# Refining a nanobody against acylphosphatase

The starting design is a nanobody modelled against a helix of acylphosphatase and the loop and strand that follow it.

Target: MNTYKLIVTGRVQKVGYRRFVIEMAETLGYRGYVKNTTDGNVEVVINASYEEDLEFFISKLYDGSMFSHVEDVTCQKIDSCIFRSFEKRS

Starting nanobody: EVQLLESGGGEVQPGGSLRLSCAASGFTFSSYFMHWYRQAPGKQREWVSTISSSGSTYYAESVKGRFTISRDNAKNTLYLQMSSLRAEDTAVYYCARLLSILDATMVWGQGTLVTVKP

The two are predicted to dock like this:
Amino acid sequence: MNTYKLIVTGRVQKVGYRRFVIEMAETLGYRGYVKNTTDGNVEVVINASYEEDLEFFISKLYDGSMFSHVEDVTCQKIDSCIFRSFEKRS
Amino acid sequence: EVQLLESGGGEVQPGGSLRLSCAASGFTFSSYFMHWYRQAPGKQREWVSTISSSGSTYYAESVKGRFTISRDNAKNTLYLQMSSLRAEDTAVYYCARLLSILDATMVWGQGTLVTVKP
């Protein structure tokens, strides 16, 4: 089980994007968290065992909420931290 | 340079069918996930379907049972077979791929318009 930090850039704060991420992650069974960053982006941290699950999750991040627009996503493997649920951190 | 070119859009009546194609070049097509997204007038772009490099398929709930994604790796071509089309399926359809997991920038095609007449 690996842990990945994703940074989502675009029109992603104050547009319901974190709610979209929480609902999508809960529906698909992903664990981790989402939070706004001070520089106007969204940070998403997730646990994934397989690259296929990670790539699919990223493709869903580009879906977004009604008023959001995702311009880019970056991805970095970080030190392992195992989550029991998916939560909002603000 | 990665190039994705969609075709096969057009006008169709409700309940009808269309098959979209996406010709891919500039990369090893068989090694990549491929995606379809769509954008209806005045709405944000939304995910429609994904096919993995190994052939696993995924669909948005709104299209399950009506749309089929497939790929032909010998022809470097991605397909979307659409059936039982509804007015709400009217949109520009885009094929797309991520550059890589670590550079998760999405590369988009130019789009092909599907219009389902009311």

Each effect reflects how a predicted interface is rated, so structures and outcomes are computed, not measured. Numbering is sequential along each chain, and residues are the nanobody's unless labelled as the target's.

Among the binding loops, CDR1 and CDR2 meet the acidic helix around target Glu52, Glu55 and Phe56, while CDR3 lies between helix and strand. Framework residues Tyr37, Gln44 and Trp47 hold the helix's far end and the adjoining loop. Each trial modifies the best design so far, called the parent.

## Trial 1

The change is valine in place of Leu102, which grazes target Cys75. Predicted affinity decreases sharply, and no reliable pose emerges. So slight a contact does not explain the loss.

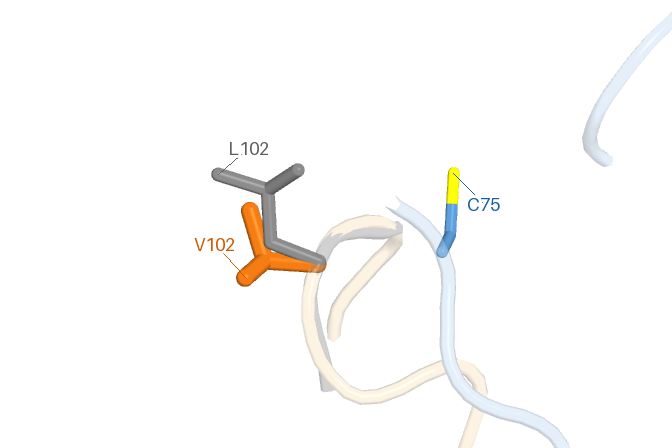
Valine (orange) in place of Leu102 (gray), with target Cys75 (blue). Dashes in these pictures mark polar contacts in a single prediction; the text goes by what most predictions agree on, which may be fewer bonds.

## Trial 2

This trial puts aspartate in place of Ser52, threonine in place of Ser54 and arginine in place of Tyr58. Both serines brush target Glu52, and the tyrosine rests on target Phe56. The modelled interface deteriorates badly. Aspartate may repel the glutamate, although its effect is not isolated.

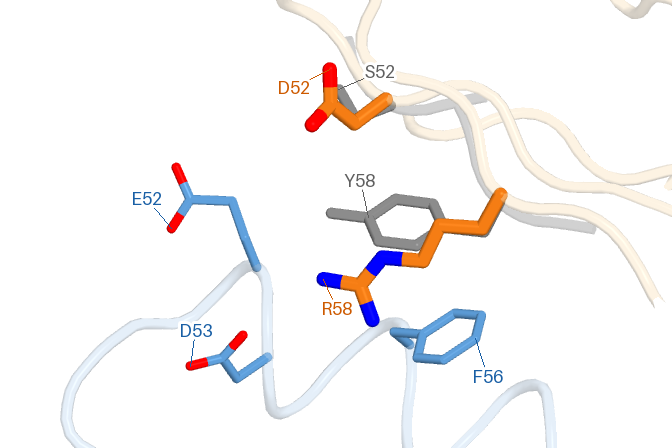
Arg58 and Asp52, with target Glu52, Asp53 and Phe56.

## Trial 3

Threonine goes in place of Ala104, which nestles against target Ile58 and Val73 while its backbone hydrogen-bonds to target Tyr62. This is predicted to weaken binding greatly. A branched side chain probably lacks room here.

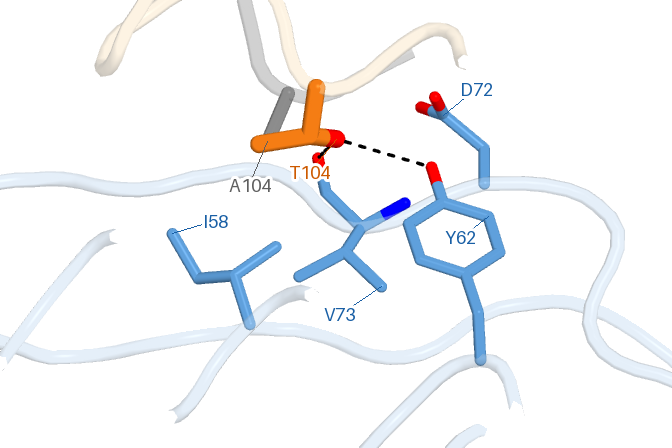
Threonine in place of Ala104, with target Ile58, Tyr62 and Val73.

## Trial 4

Leucine goes in place of Tyr58, and phenylalanine in place of both Leu102 and Ala104, altering contacts with target Phe56, Cys75, Ile58 and Val73. The result is a far poorer predicted binder. Crowding at position 104 is again plausible, but any of the changes could contribute.

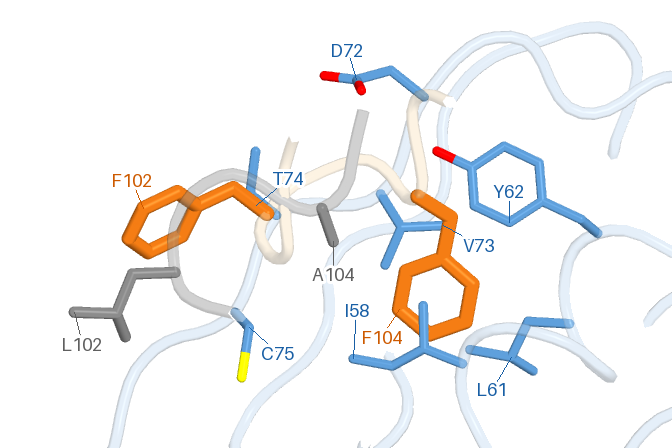
Phe104 and Phe102 overlaid on the parent's pose, with target Ile58, Val73 and Cys75.

## Trial 5

The changes are arginine in place of Phe33, glutamate in place of Leu98 and asparagine in place of Thr105. Phe33 touches target Glu52 and Glu55, Leu98 touches target Glu55 and Ile58, and Thr105 hydrogen-bonds to target Asp72. Predicted affinity decreases steeply. One possible cause is the acid introduced beside target Glu55.

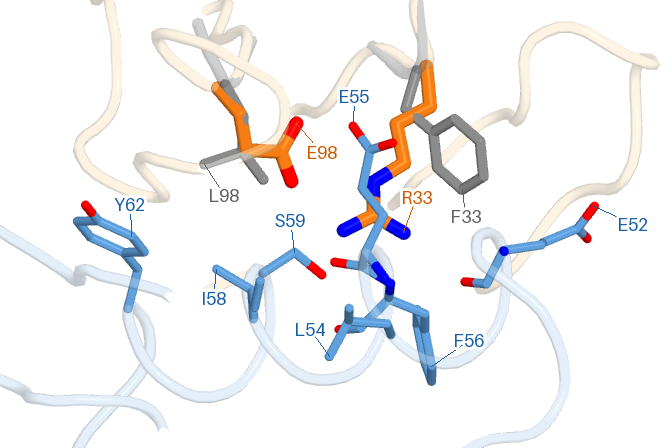
Arg33 and Glu98 overlaid on the parent's pose, with target Glu52, Glu55 and Ile58.

## Trial 6

Asparagine goes in place of both Phe33 and Ser56, and leucine in place of Ile101. Phe33 and Ile101 flank target Glu55, whereas Ser56 has no steady partner. The modelled interface deteriorates severely, leaving no trustworthy pose from which to assign a cause.

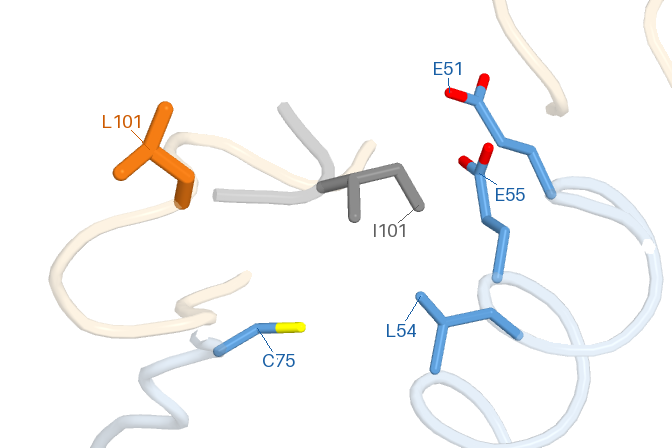
Leu101 overlaid on the parent's pose, with target Glu51, Leu54 and Glu55.

## Trial 7

Asparagine in place of Phe33 and leucine in place of Ile101 now accompany glycine in place of Leu102, the neighbour of target Cys75. This is a much poorer predicted binder. Glycine may loosen CDR3, but the changes shared with trial 6 are also suspects.

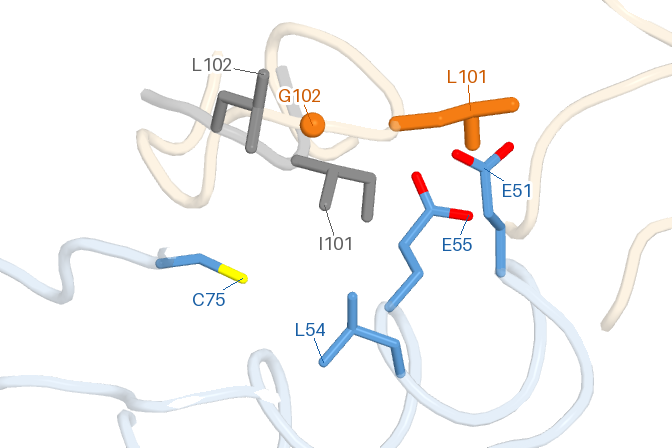
Leu101 and Gly102, with target Leu54, Glu55 and Cys75.

## Trial 8

Arginine goes in place of Thr50, which lightly touches target Phe56 and Ser59. The change is predicted to weaken binding drastically. The long, charged side chain may not fit against the helix.

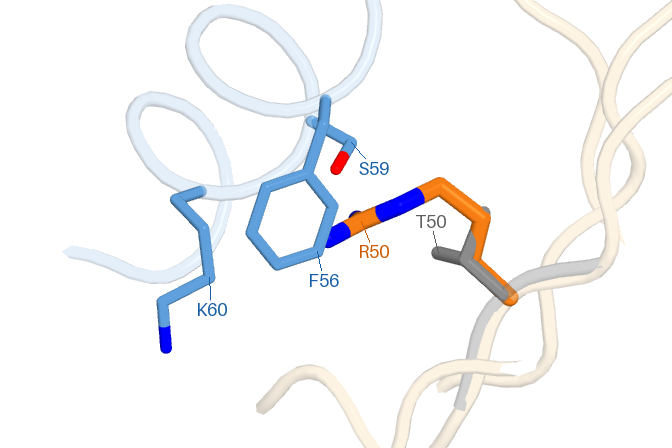
Arg50 overlaid on the parent's pose, with target Phe56, Ser59 and Lys60.

## Trial 9

Leucine in place of Ile101, which lies against target Leu54 and Glu55, is tested alone. Predicted affinity is essentially unchanged, and the parent stays. Leucine keeps both contacts and reaches target Glu51, suggesting that either aliphatic shape fits.

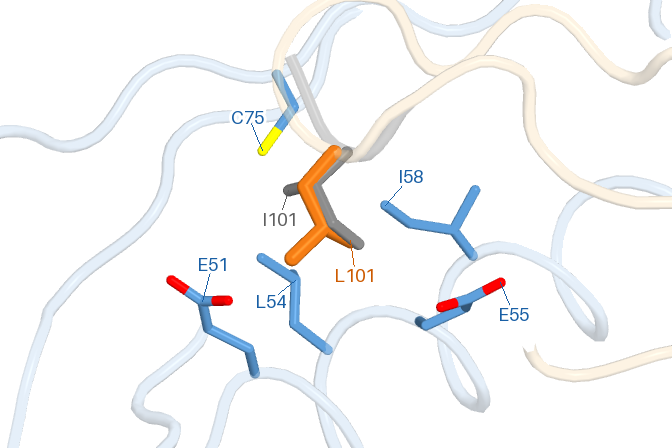
Leucine in place of Ile101, with target Glu51, Leu54 and Glu55.

## Trial 10

The sole change is asparagine in place of Phe33, whose ring leans on target Glu52 and Glu55. The modelled interface deteriorates sharply, with no dependable pose. This parent apparently needs the ring's packing, whose loss could also account for trials 6 and 7.

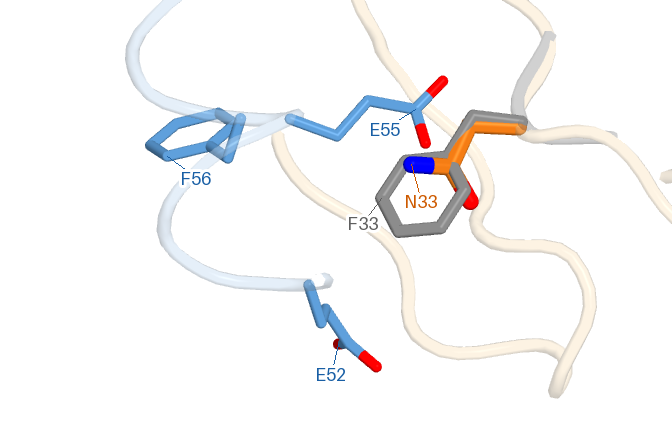
Asn33 overlaid on the parent's pose, with target Glu52, Glu55 and Phe56.

## Trial 11

This trial puts tyrosine in place of Ile101, serine in place of Leu102 and glutamine in place of Thr105. Between them, the original residues touch target Leu54, Glu55, Cys75 and Asp72. Predicted affinity decreases greatly. Tyrosine's bulk or a disturbed hydrogen bond at position 105 might be responsible.

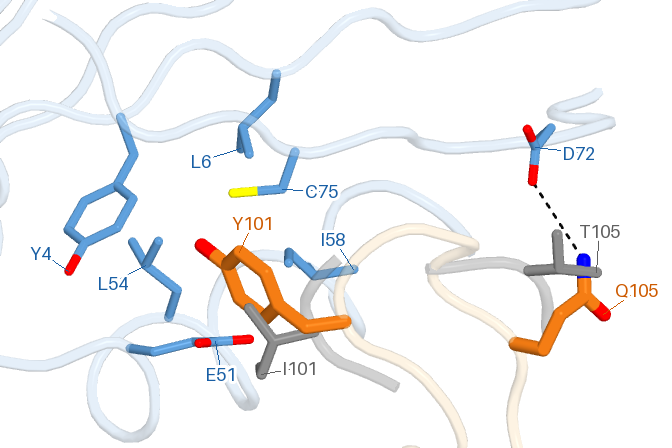
Tyr101 and Gln105, with target Glu51, Leu54 and Asp72.

## Trial 12

Phenylalanine goes in place of Ser52, threonine in place of Ser53 and arginine in place of Tyr58. Ser52 skims target Glu52, Ser53 has no lasting contact, and Tyr58 meets target Phe56. The modelled interface improves, and this variant replaces the starting design as parent.

Phe52 and Arg58 both press against target Phe56, Met106 gains contact with target Ser59, and Thr53 remains unengaged. Added packing and a positive charge near an acidic helix may both help. Arg58 also appears in trial 2, so its companions evidently matter.

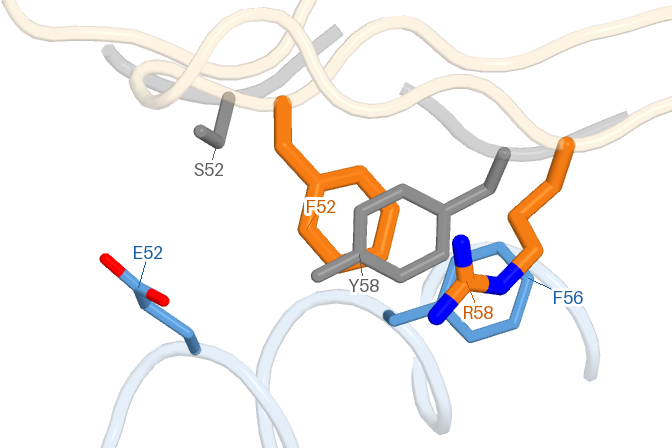
Arg58 and Phe52, with target Glu52 and Phe56.

## Trial 13

Asparagine goes in place of Phe33, which in this parent touches target Glu52, Glu55 and Phe56. The change is predicted to strengthen binding and is carried forward.

Asn33 and His35 now hydrogen-bond to target Glu55, and Ser54 to target Glu52, although some packing against target Phe56 and Ser59 is lost. The reversal from trial 10 suggests that the remodelled CDR2 supplies enough packing to free position 33 for a polar role.

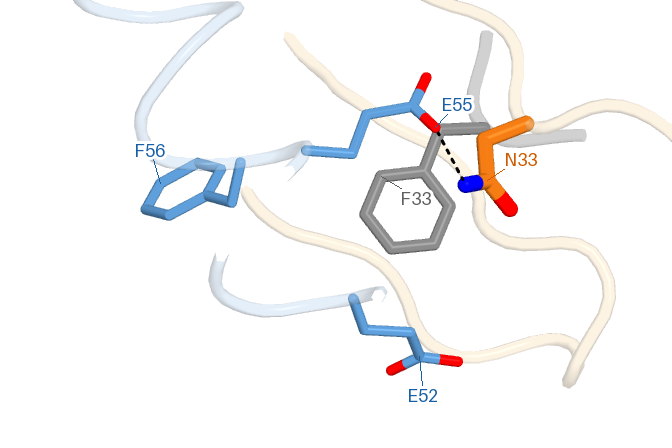
Asparagine in place of Phe33, with target Glu52, Glu55 and Phe56.

## Trial 14

The change is tyrosine in place of Ile101, still seated on target Leu54 and Glu55. The variant is a far poorer predicted binder and is set aside.

Tyrosine hydrogen-bonds to target Glu51 but loses target Glu55, and the hydrogen bonds from His35 and Ser54 disappear. The larger ring probably shifts the nanobody, costing more than its new bond returns.

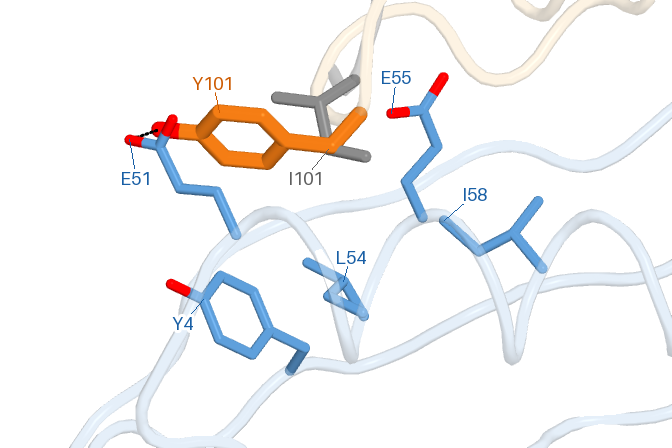
Tyrosine in place of Ile101, with target Glu51, Leu54 and Glu55.

## Trial 15

This trial combines asparagine in place of Ser56, leucine in place of Ile101 and threonine in place of Leu102. Ser56 now grazes target Glu52, Ile101 touches target Leu54 and Glu55, and Leu102 rests on target Cys75. Predicted affinity increases, making this the parent.

Asn56 hydrogen-bonds to target Glu52, Leu101 adds target Glu51, and Thr102 pairs backbone to backbone with target Cys75. Gln44 also bonds to the backbone of target Ser68. Since leucine alone is neutral in trial 9, the new hydrogen bonds may explain the gain, though no change is isolated in this parent.

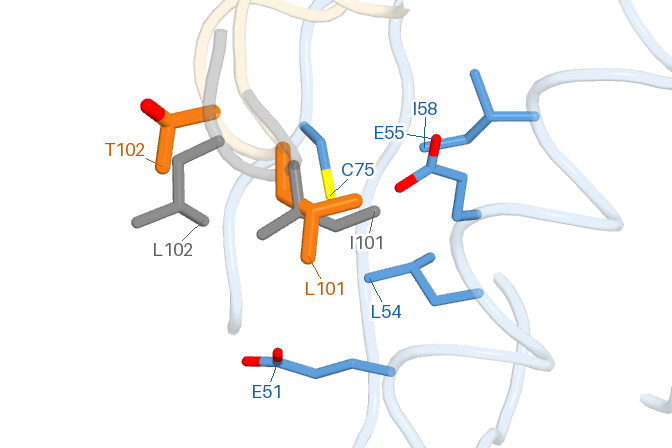
Leu101 and Thr102, with target Glu51, Leu54, Glu55 and Cys75.

## Trial 16

Aspartate goes in place of Asn33, tyrosine in place of Arg58 and alanine in place of Thr102. Asn33 bonds to target Glu55, Arg58 now forms a salt bridge with target Asp53, and Thr102 pairs with target Cys75. The modelled interface deteriorates greatly, and the parent stays. No convincing pose remains, but adding an acid and removing a base plausibly clashes with this acidic surface.

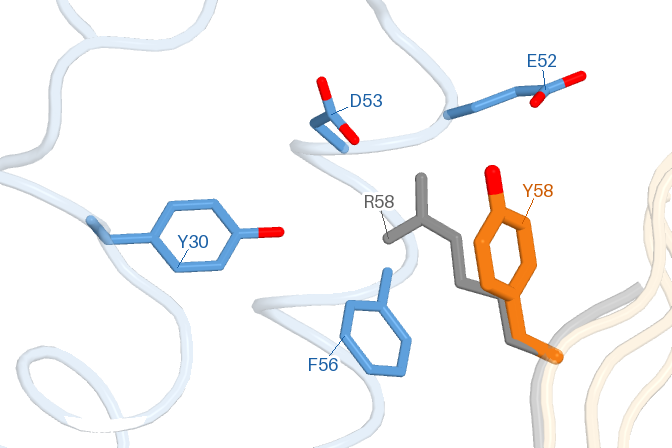
Tyr58 overlaid on the parent's pose, with target Glu52, Asp53 and Phe56.

## What the target wants

The best design comes from trial 15 and is a far better predicted binder than the start. It carries Asn33, Phe52, Thr53, Asn56, Arg58, Leu101 and Thr102.

Final nanobody: EVQLLESGGGEVQPGGSLRLSCAASGFTFSSYNMHWYRQAPGKQREWVSTIFTSGNTRYAESVKGRFTISRDNAKNTLYLQMSSLRAEDTAVYYCARLLSLTDATMVWGQGTLVTVKP

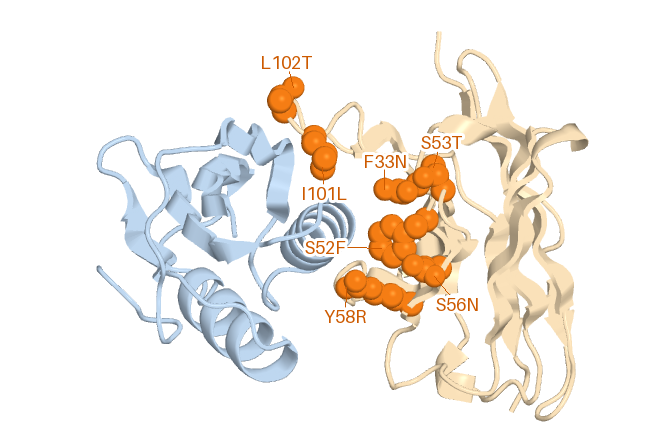
The final complex, with the target pale blue, the nanobody pale orange and the changed side chains as orange spheres.

Along the helix, the predictions favor hydrogen-bond donors and a well-placed positive charge: Asn33 and His35 for target Glu55, Ser54 and Asn56 for target Glu52, and Arg58 for target Asp53. Packing comes from aromatic Tyr37, Trp47 and Phe52 and aliphatic Leu98 and Leu101, while Gln44 holds the target's loop. Asn33 is favored only after CDR2 is remodelled.

Along the strand, they favor a close backbone approach through Thr102, a small Ala104, and Thr105 bonded to target Asp72. They disfavor extra bulk at positions 50, 101 and 104 and, less certainly, new acids facing the helix. Position 102 calls for care, since even valine in place of leucine greatly lowers the starting design's predicted affinity.